Nanobody variants against a bacterial DUF1330 domain-containing protein

The target is a bacterial DUF1330 domain-containing protein with the sequence: MRIAMSESATLVVTGTPNPNEMESIQGYLQGVMPLLLGAGGKLVKRLKVENVLHGTPSGMAMVMDFDSVEAITTMFASEQYTALIPMRDKGFSAMNILVTRNM

The starting nanobody, numbered sequentially along its chain, is: EVQLVESGGGLVQPGRSLTLSCAASGFLDDNYWMGWYRQAPGKQRELVAAISDFTTGYADSVKGRFTISRDNAKNSIYLQMNSLRPEDTALYYCARFYFGIGGEFYTVWGQGTQVTVSS

Modelled complex:
């Protein structure tokens, strides 16, 4: 029997901000947080990338815990989130948004 | 620097409504969001609702009953609480959150306003 809807999940985001687009960076960050919090997200860590030892450059990371994978995917499919995508894509040259669970 | 003053708490009967207000003063940047949190006796503090220039979010327990709103001219947020239940009894805090240019995360909390829902 699977109860994956009630299993905890972790959102892991890495991002490469474009320093020439500060208004869009800040607009996206302040806009996405009410949505993440409303979906039940609990902030675990915010991280500054000191060095990229291998792979795609990134400047920051954020880790948030959620009650379920569905809580995360429903929020990222919402109309409110979709409206933020232009600011996301303008403010960040790259972003990885990963829905994870414990192994 | 930033100060938050909550008001509007009180004792109300189940099924009634109440409006909380939170005024922000001091130096204010443009890049912040605000929210209402609550803490009941013996419980951890939990989100109630959050708001930015672009978005709102609500805890599942209050969706459809509570509405957060913002008046940018007054640097204030409000929480309209309808259909109040005894389990909404808590100390309600206003909070302001800000991401700094270097990725810093700043949080300011108000002192709280008590909401008691009881016969």
């Amino acid at each position: 029997m699977r109860i994956a809807m009630s299993e905890s999940a972790t959102l892991v985001v890495t991002g490469t901000p474009n320093p020439n687009e500060m208004e869009s960076i800040q607009g996206y960050l302040q806009g996405v947080m009410p949505l993440l919090l409303g979906a039940g997200g609990k902030l675990v860590k915010r991280l500054k990338v000191e060095n990229v030892l291998h792979g795609t450059p990134s400047g920051m990371a954020m880790v948030m815990d959620f009650d379920s994978v569905e809580a995360i995917t429903t929020m990222f499919a919402s109309e409110q989130y979709t409206a933020l995508i232009p600011m996301r894509d303008k403010g960040f040259s790259a972003m990885n948004i990963l829905v994870t669970r414990n192994m | 620097e930033v100060q938050l003053v909550e008001s509007g708490g009180g004792l109300v009967q189940p099924g009634r409504s109440l409006t909380l207000s939170c005024a922000a003063s001091g130096f204010l940047d443009d890049n912040y969001w605000m929210g209402w949190y609550r803490q009941a006796p013996g419980k951890q503090r939990e989100l109630v609702a959050a708001i930015s220039d672009f978005t709102t979010g609500y805890a599942d327990s209050v969706k459809g009953r509570f509405t957060i709103s913002r008046d940018n001219a007054k640097n204030s947020i409000y929480l309209q609480m309808n259909s109040l239940r005894p389990e909404d009894t808590a100390l309600y805090y206003c909070a302001r959150f800000y991401f700094g240019i270097g990725g810093e995360f700043y949080t300011v909390w108000g002192q709280g306003t008590q909401v008691t829902v009881s016969s």

All structures and outcomes described here are computed predictions, and none has been measured.

The S52Q variant is predicted to bind the target far worse than the starting design, which remains the baseline. In CDR2, S52 hydrogen-bonds to the backbone of target Q30 and rests against Q30 and P34. With glutamine, the nanobody cannot be placed reliably, perhaps because the longer side chain does not fit so close to the target helix.

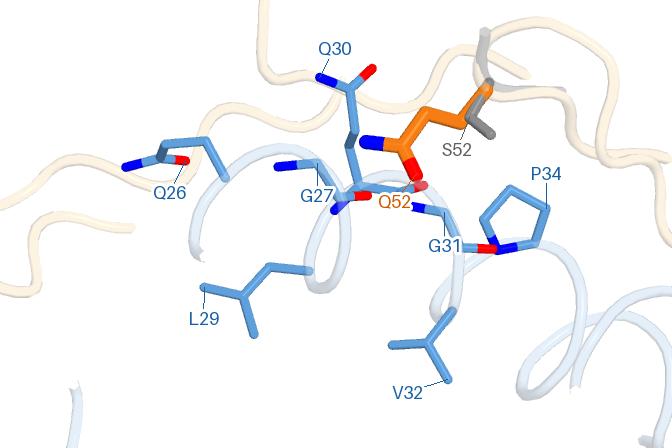
S52Q laid onto the baseline pose near target Q30, G31 and P34, with the old side chain gray, the new one orange and target residues blue. In every panel, a dashed line is a polar contact in that particular model; the discussion ignores those that don't recur across predictions.

Relative to the baseline, A50W sharply lowers predicted affinity. The methyl group of A50, in CDR2, lies against target P34, and the tryptophan variant has no dependable binding mode. An indole ring probably needs more room than this contact offers.

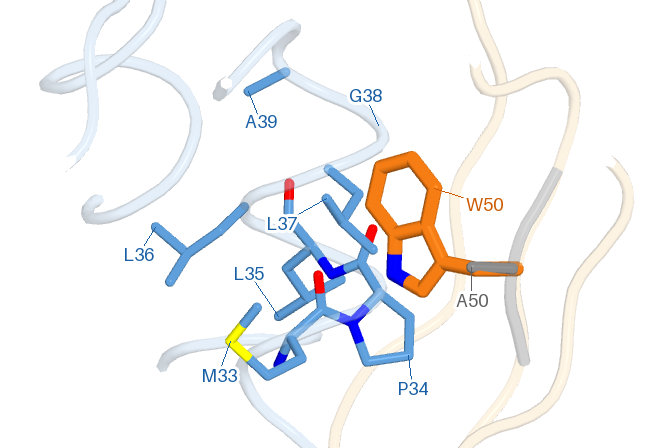
A50W laid onto the baseline pose, with target M33, P34, L37 and G38.

The predicted effect of N31D on binding is a reduction. Asparagine and aspartate at this CDR1 position both contact target Q26, so the contacts alone do not explain the loss. One possibility is that a neutral amide, which can donate as well as accept hydrogen bonds, suits the neighboring glutamine better than a carboxylate does.

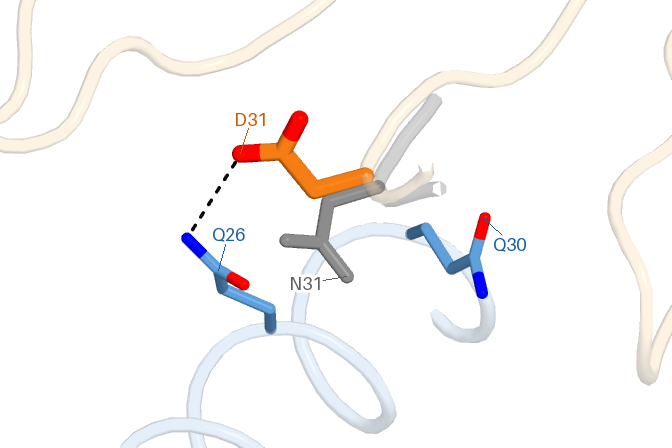
N31D beside target Q26 and Q30.

F54Y gives a better predicted binder and becomes the baseline. Either ring at this CDR2 position sits against target G27, Q30, L84 and M87. Tyrosine preserves the aromatic surface and adds a hydroxyl that may suit a partly exposed site, although no new contact accounts for the gain.

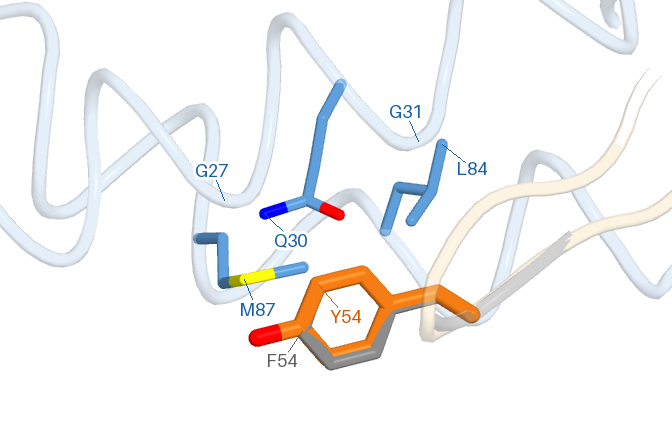
F54Y among target G27, Q30, G31, L84 and M87.

The T55Y variant is expected to bind far worse than the F54Y baseline. T55, in CDR2, hydrogen-bonds to the backbone of target G31 while nestling among G31, L35, Q80 and L84. No credible complex emerges with tyrosine, whose hydroxyl sits at the end of a ring that is probably too large for the space.

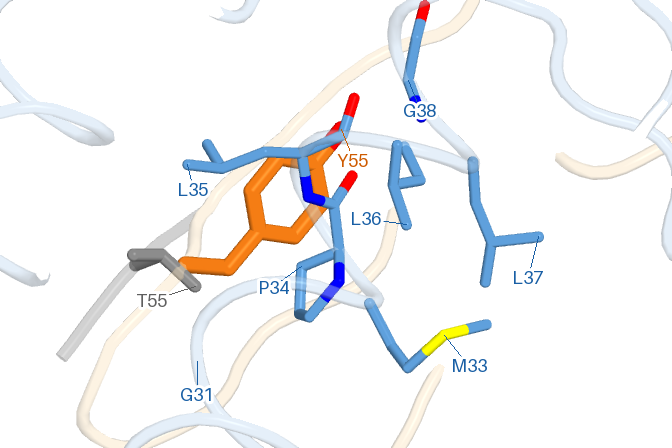
T55Y laid onto the baseline pose, with target G31, P34 and L35.

Compared with the baseline, T55L greatly lowers computed affinity. Leucine might seem a match for target L35 and L84, but it leaves the nanobody's placement uncertain. It is larger than threonine and lacks the hydroxyl that can bond to target G31, so both size and polarity may matter.

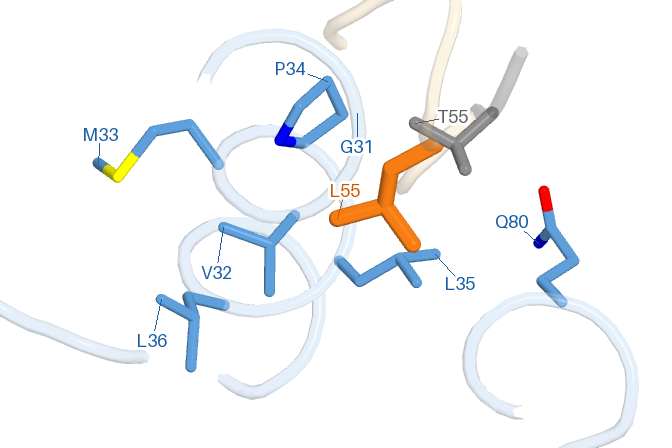
T55L laid onto the baseline pose, with target G31, P34, L35 and Q80.

The modelled effect of S52W on binding is a large reduction. The nanobody adopts a different pose, in which W52 meets target P17, K48, G59 and M60 instead of Q30 and P34. These new contacts likely reflect displacement from a site that cannot accommodate tryptophan.

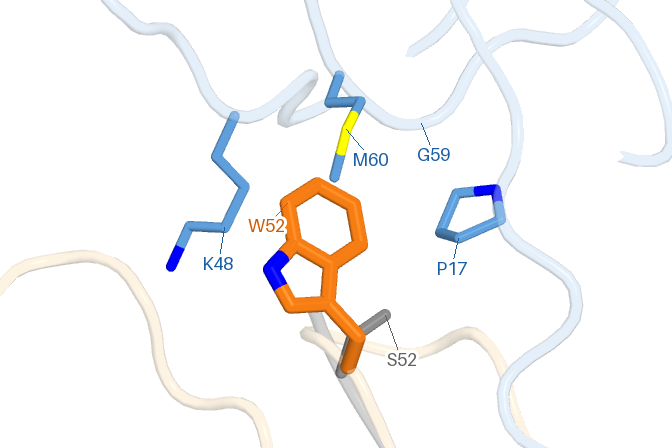
S52W with the baseline nanobody laid onto the variant's pose, near target P17, K48, G59 and M60.

E104Y yields a much worse predicted binder. E104, in CDR3, only grazes target R46, whereas Y104 forms a backbone hydrogen bond to it. Elsewhere, nanobody Y32 gains a backbone hydrogen bond to target Q30, nanobody D53 loses one, and nanobody W33 reaches target L37. These changes do not readily explain so large a drop, and they show that added contacts need not improve a design.

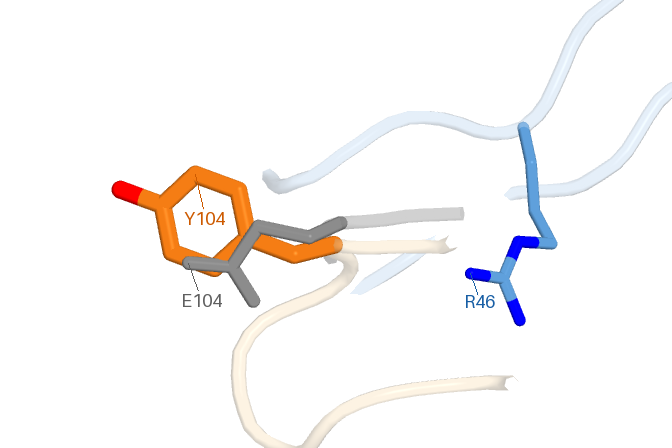
E104Y beside target R46.

The S52N variant binds far worse in the prediction. The pose changes, and N52 keeps no consistent contact with the target, giving up serine's hold on Q30 and P34. Because glutamine, tryptophan and even the modestly larger asparagine all fare badly, the position appears to require a very small side chain.

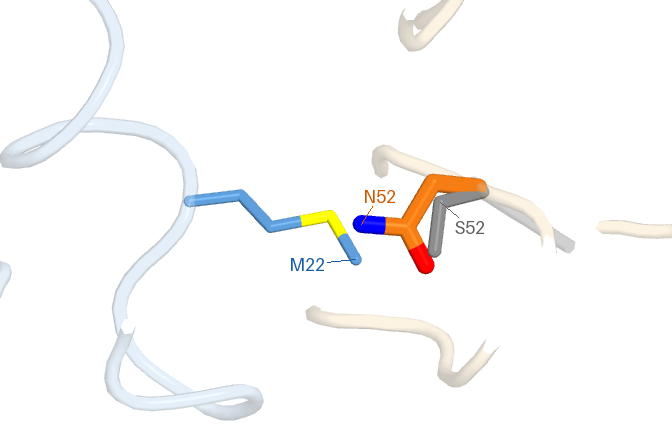
S52N with the baseline nanobody laid onto the variant's pose, showing target M22.

Against the baseline, Y54T strongly reduces expected affinity. The tyrosine ring spans target G27, Q30, L84 and M87, and without it no reliable pose is found. A short, branched threonine probably cannot bridge these helical segments, even though it retains a hydroxyl.

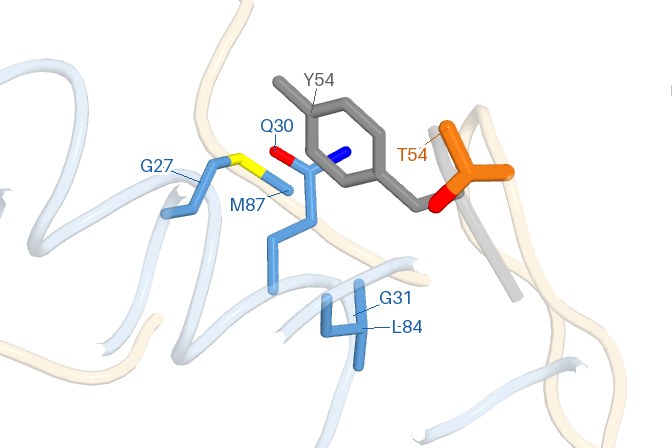
Y54T among target G27, Q30, G31, L84 and M87.

The effect of Y32D is a steep fall in predicted binding. Y32, in CDR1, makes only marginal contact with target Q30, yet the aspartate variant has no well-defined placement. Direct contacts do not explain this; the ring may support the nanobody's own loops, or the added charge may be poorly tolerated.

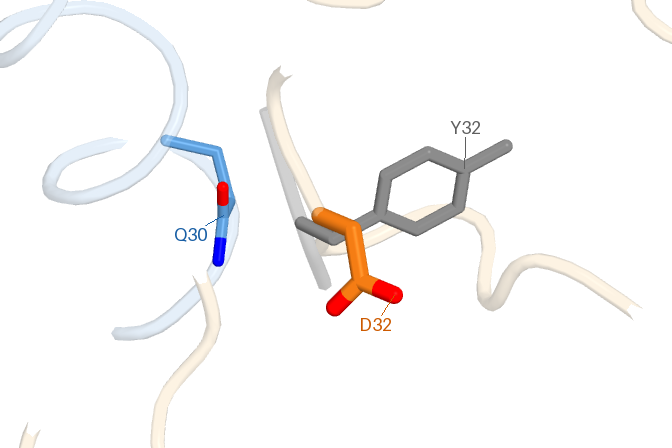
Y32D beside target Q30.

G102W leaves predicted binding about the same and is not carried forward. G102, in CDR3, brushes target K48, while W102 lies against target P17. Nanobody Y98 gains a hydrogen bond to target Q26, and nanobody I101 also reaches P17. The backbone hydrogen bond to target R46 passes from nanobody G103 to G100, and nanobody F99 loses target L29. The loop seems to trade one set of interactions for another of similar worth.

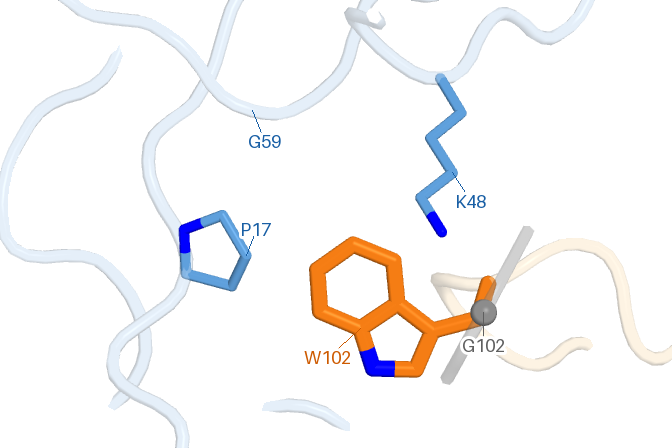
G102W with target P17, K48 and G59.

The A50L variant is computed to bind far worse. Leucine keeps the contact with target P34 and extends to L37, and nanobody Y54 picks up target G31. However, nanobody S52 loses target P34, T55 no longer rests on target Q80, and D53 loses its backbone hydrogen bond to target Q30. As with tryptophan, extra bulk here plausibly pushes CDR2 out of its close fit.

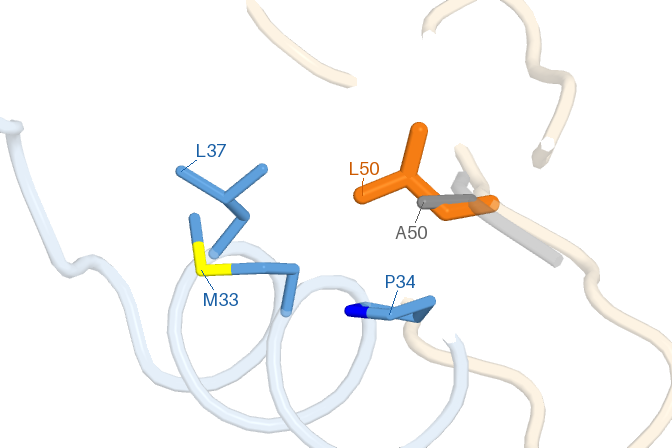
A50L with target M33, P34 and L37.

Relative to the baseline, F105L raises predicted affinity, and it is retained alongside F54Y. In this background F105, in CDR3, just skims target R46, and L105 touches target L43 equally lightly. Nanobody D53 also loses its backbone hydrogen bond to target Q30, so that bond appears dispensable. The contacts leave the gain unexplained, though a smaller hydrophobic side chain may let the loop settle more easily.

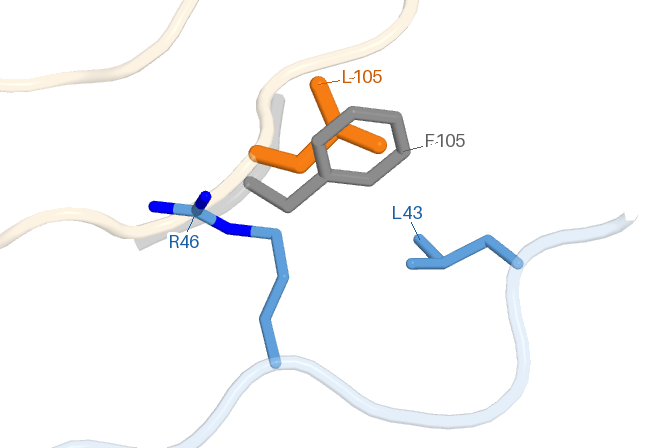
F105L near target L43 and R46.

The computed effect of W33V on binding is an improvement, and the mutation joins F54Y and F105L in the baseline. Valine at this CDR1 position keeps tryptophan's contacts with target Q30, M33 and P34. In addition, nanobody Y54 now meets target G31, and nanobody F97 and L105 both reach target M33. Removing the bulky indole may allow neighboring side chains to close around the helix and its hydrophobic methionine.

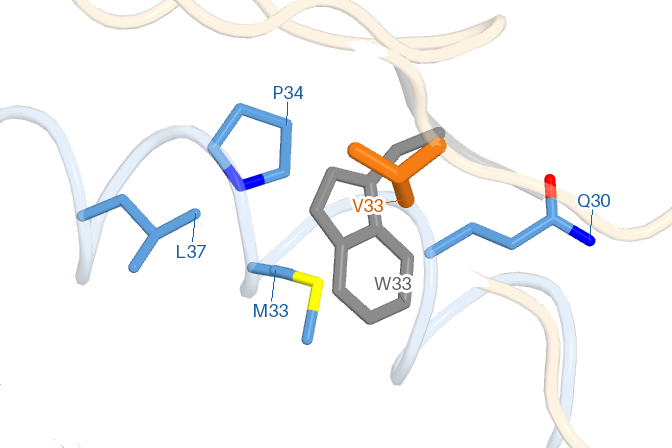
W33V with target Q30, M33, P34 and L37.

T55L, made on this updated baseline, again gives a far worse predicted binder. Threonine still bonds to the backbone of target G31 and fits among L35, Q80 and L84, whereas the leucine variant cannot be positioned with confidence. The mutations at nanobody positions 33 and 105 do not appear to relax the preference for a small polar residue here.

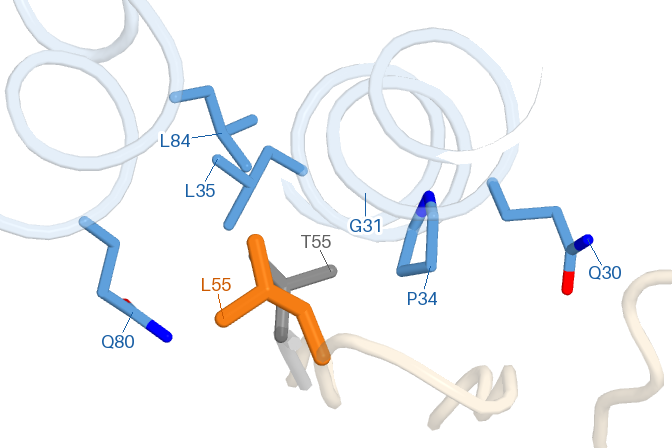
T55L among target Q30, G31, P34, L35, Q80 and L84.

The F99Y variant is predicted to bind about as well as the baseline and is not adopted. In CDR3, tyrosine keeps phenylalanine's contacts with target L29, M33 and R46 and adds Q30. Nanobody Y32 gains a backbone hydrogen bond to target Q30, but nanobody N31 loses its hydrogen bonds to target Q26 and Q30, so the changes may roughly cancel.

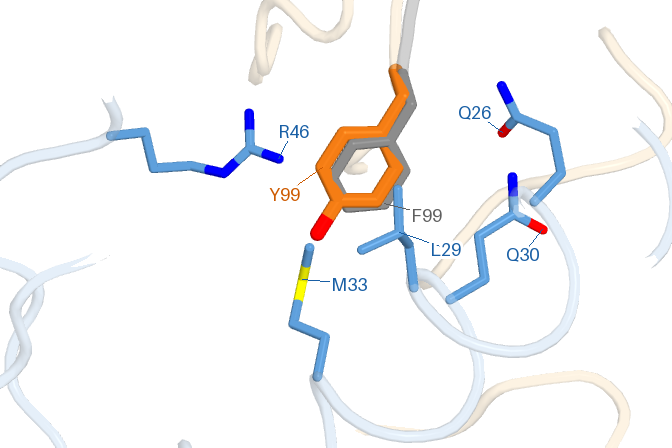
F99Y with target Q26, L29, Q30, M33 and R46.

The highest-ranked design in the series carries W33V, F54Y and F105L. It is predicted to bind far better than the starting nanobody, and its interface is modelled with confidence. Its sequence is: EVQLVESGGGLVQPGRSLTLSCAASGFLDDNYVMGWYRQAPGKQRELVAAISDYTTGYADSVKGRFTISRDNAKNSIYLQMNSLRPEDTALYYCARFYFGIGGELYTVWGQGTQVTVSS

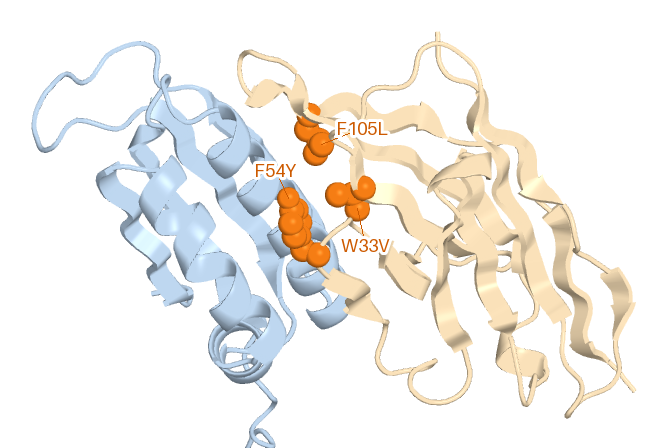
The whole final complex, with the target pale blue, the nanobody pale orange and the side chains changed by W33V, F54Y and F105L as orange spheres.

The predictions favor a binder that fits closely against the target's helical surface from Q26 to L37, with CDR2 also reaching target Q80, L84 and M87. The tightest nanobody positions call for small side chains: alanine at 50 against target P34, and serine at 52 and threonine at 55 to hydrogen-bond to the backbone of target Q30 and G31. Position 54 favors an aromatic ring, with tyrosine ahead of phenylalanine. In CDR1, the preferences are a neutral amide at 31 facing target Q26 and Q30, tyrosine over aspartate at 32, and a compact valine at 33.

Around this core, the favored design gathers the hydrophobic nanobody residues F97, F99 and L105 about target M33, with leucine preferred to phenylalanine at 105 and either phenylalanine or tyrosine accepted at 99. Framework L47 covers target L37, and nanobody T56 and G103 make backbone hydrogen bonds to target Q80 and R46, although these positions are not varied. Added bulk at 102 is tolerated without benefit. The predictions argue against enlarging nanobody positions 50, 52 or 55, removing the ring at 54, placing aspartate at 31 or 32, and introducing tyrosine at 104.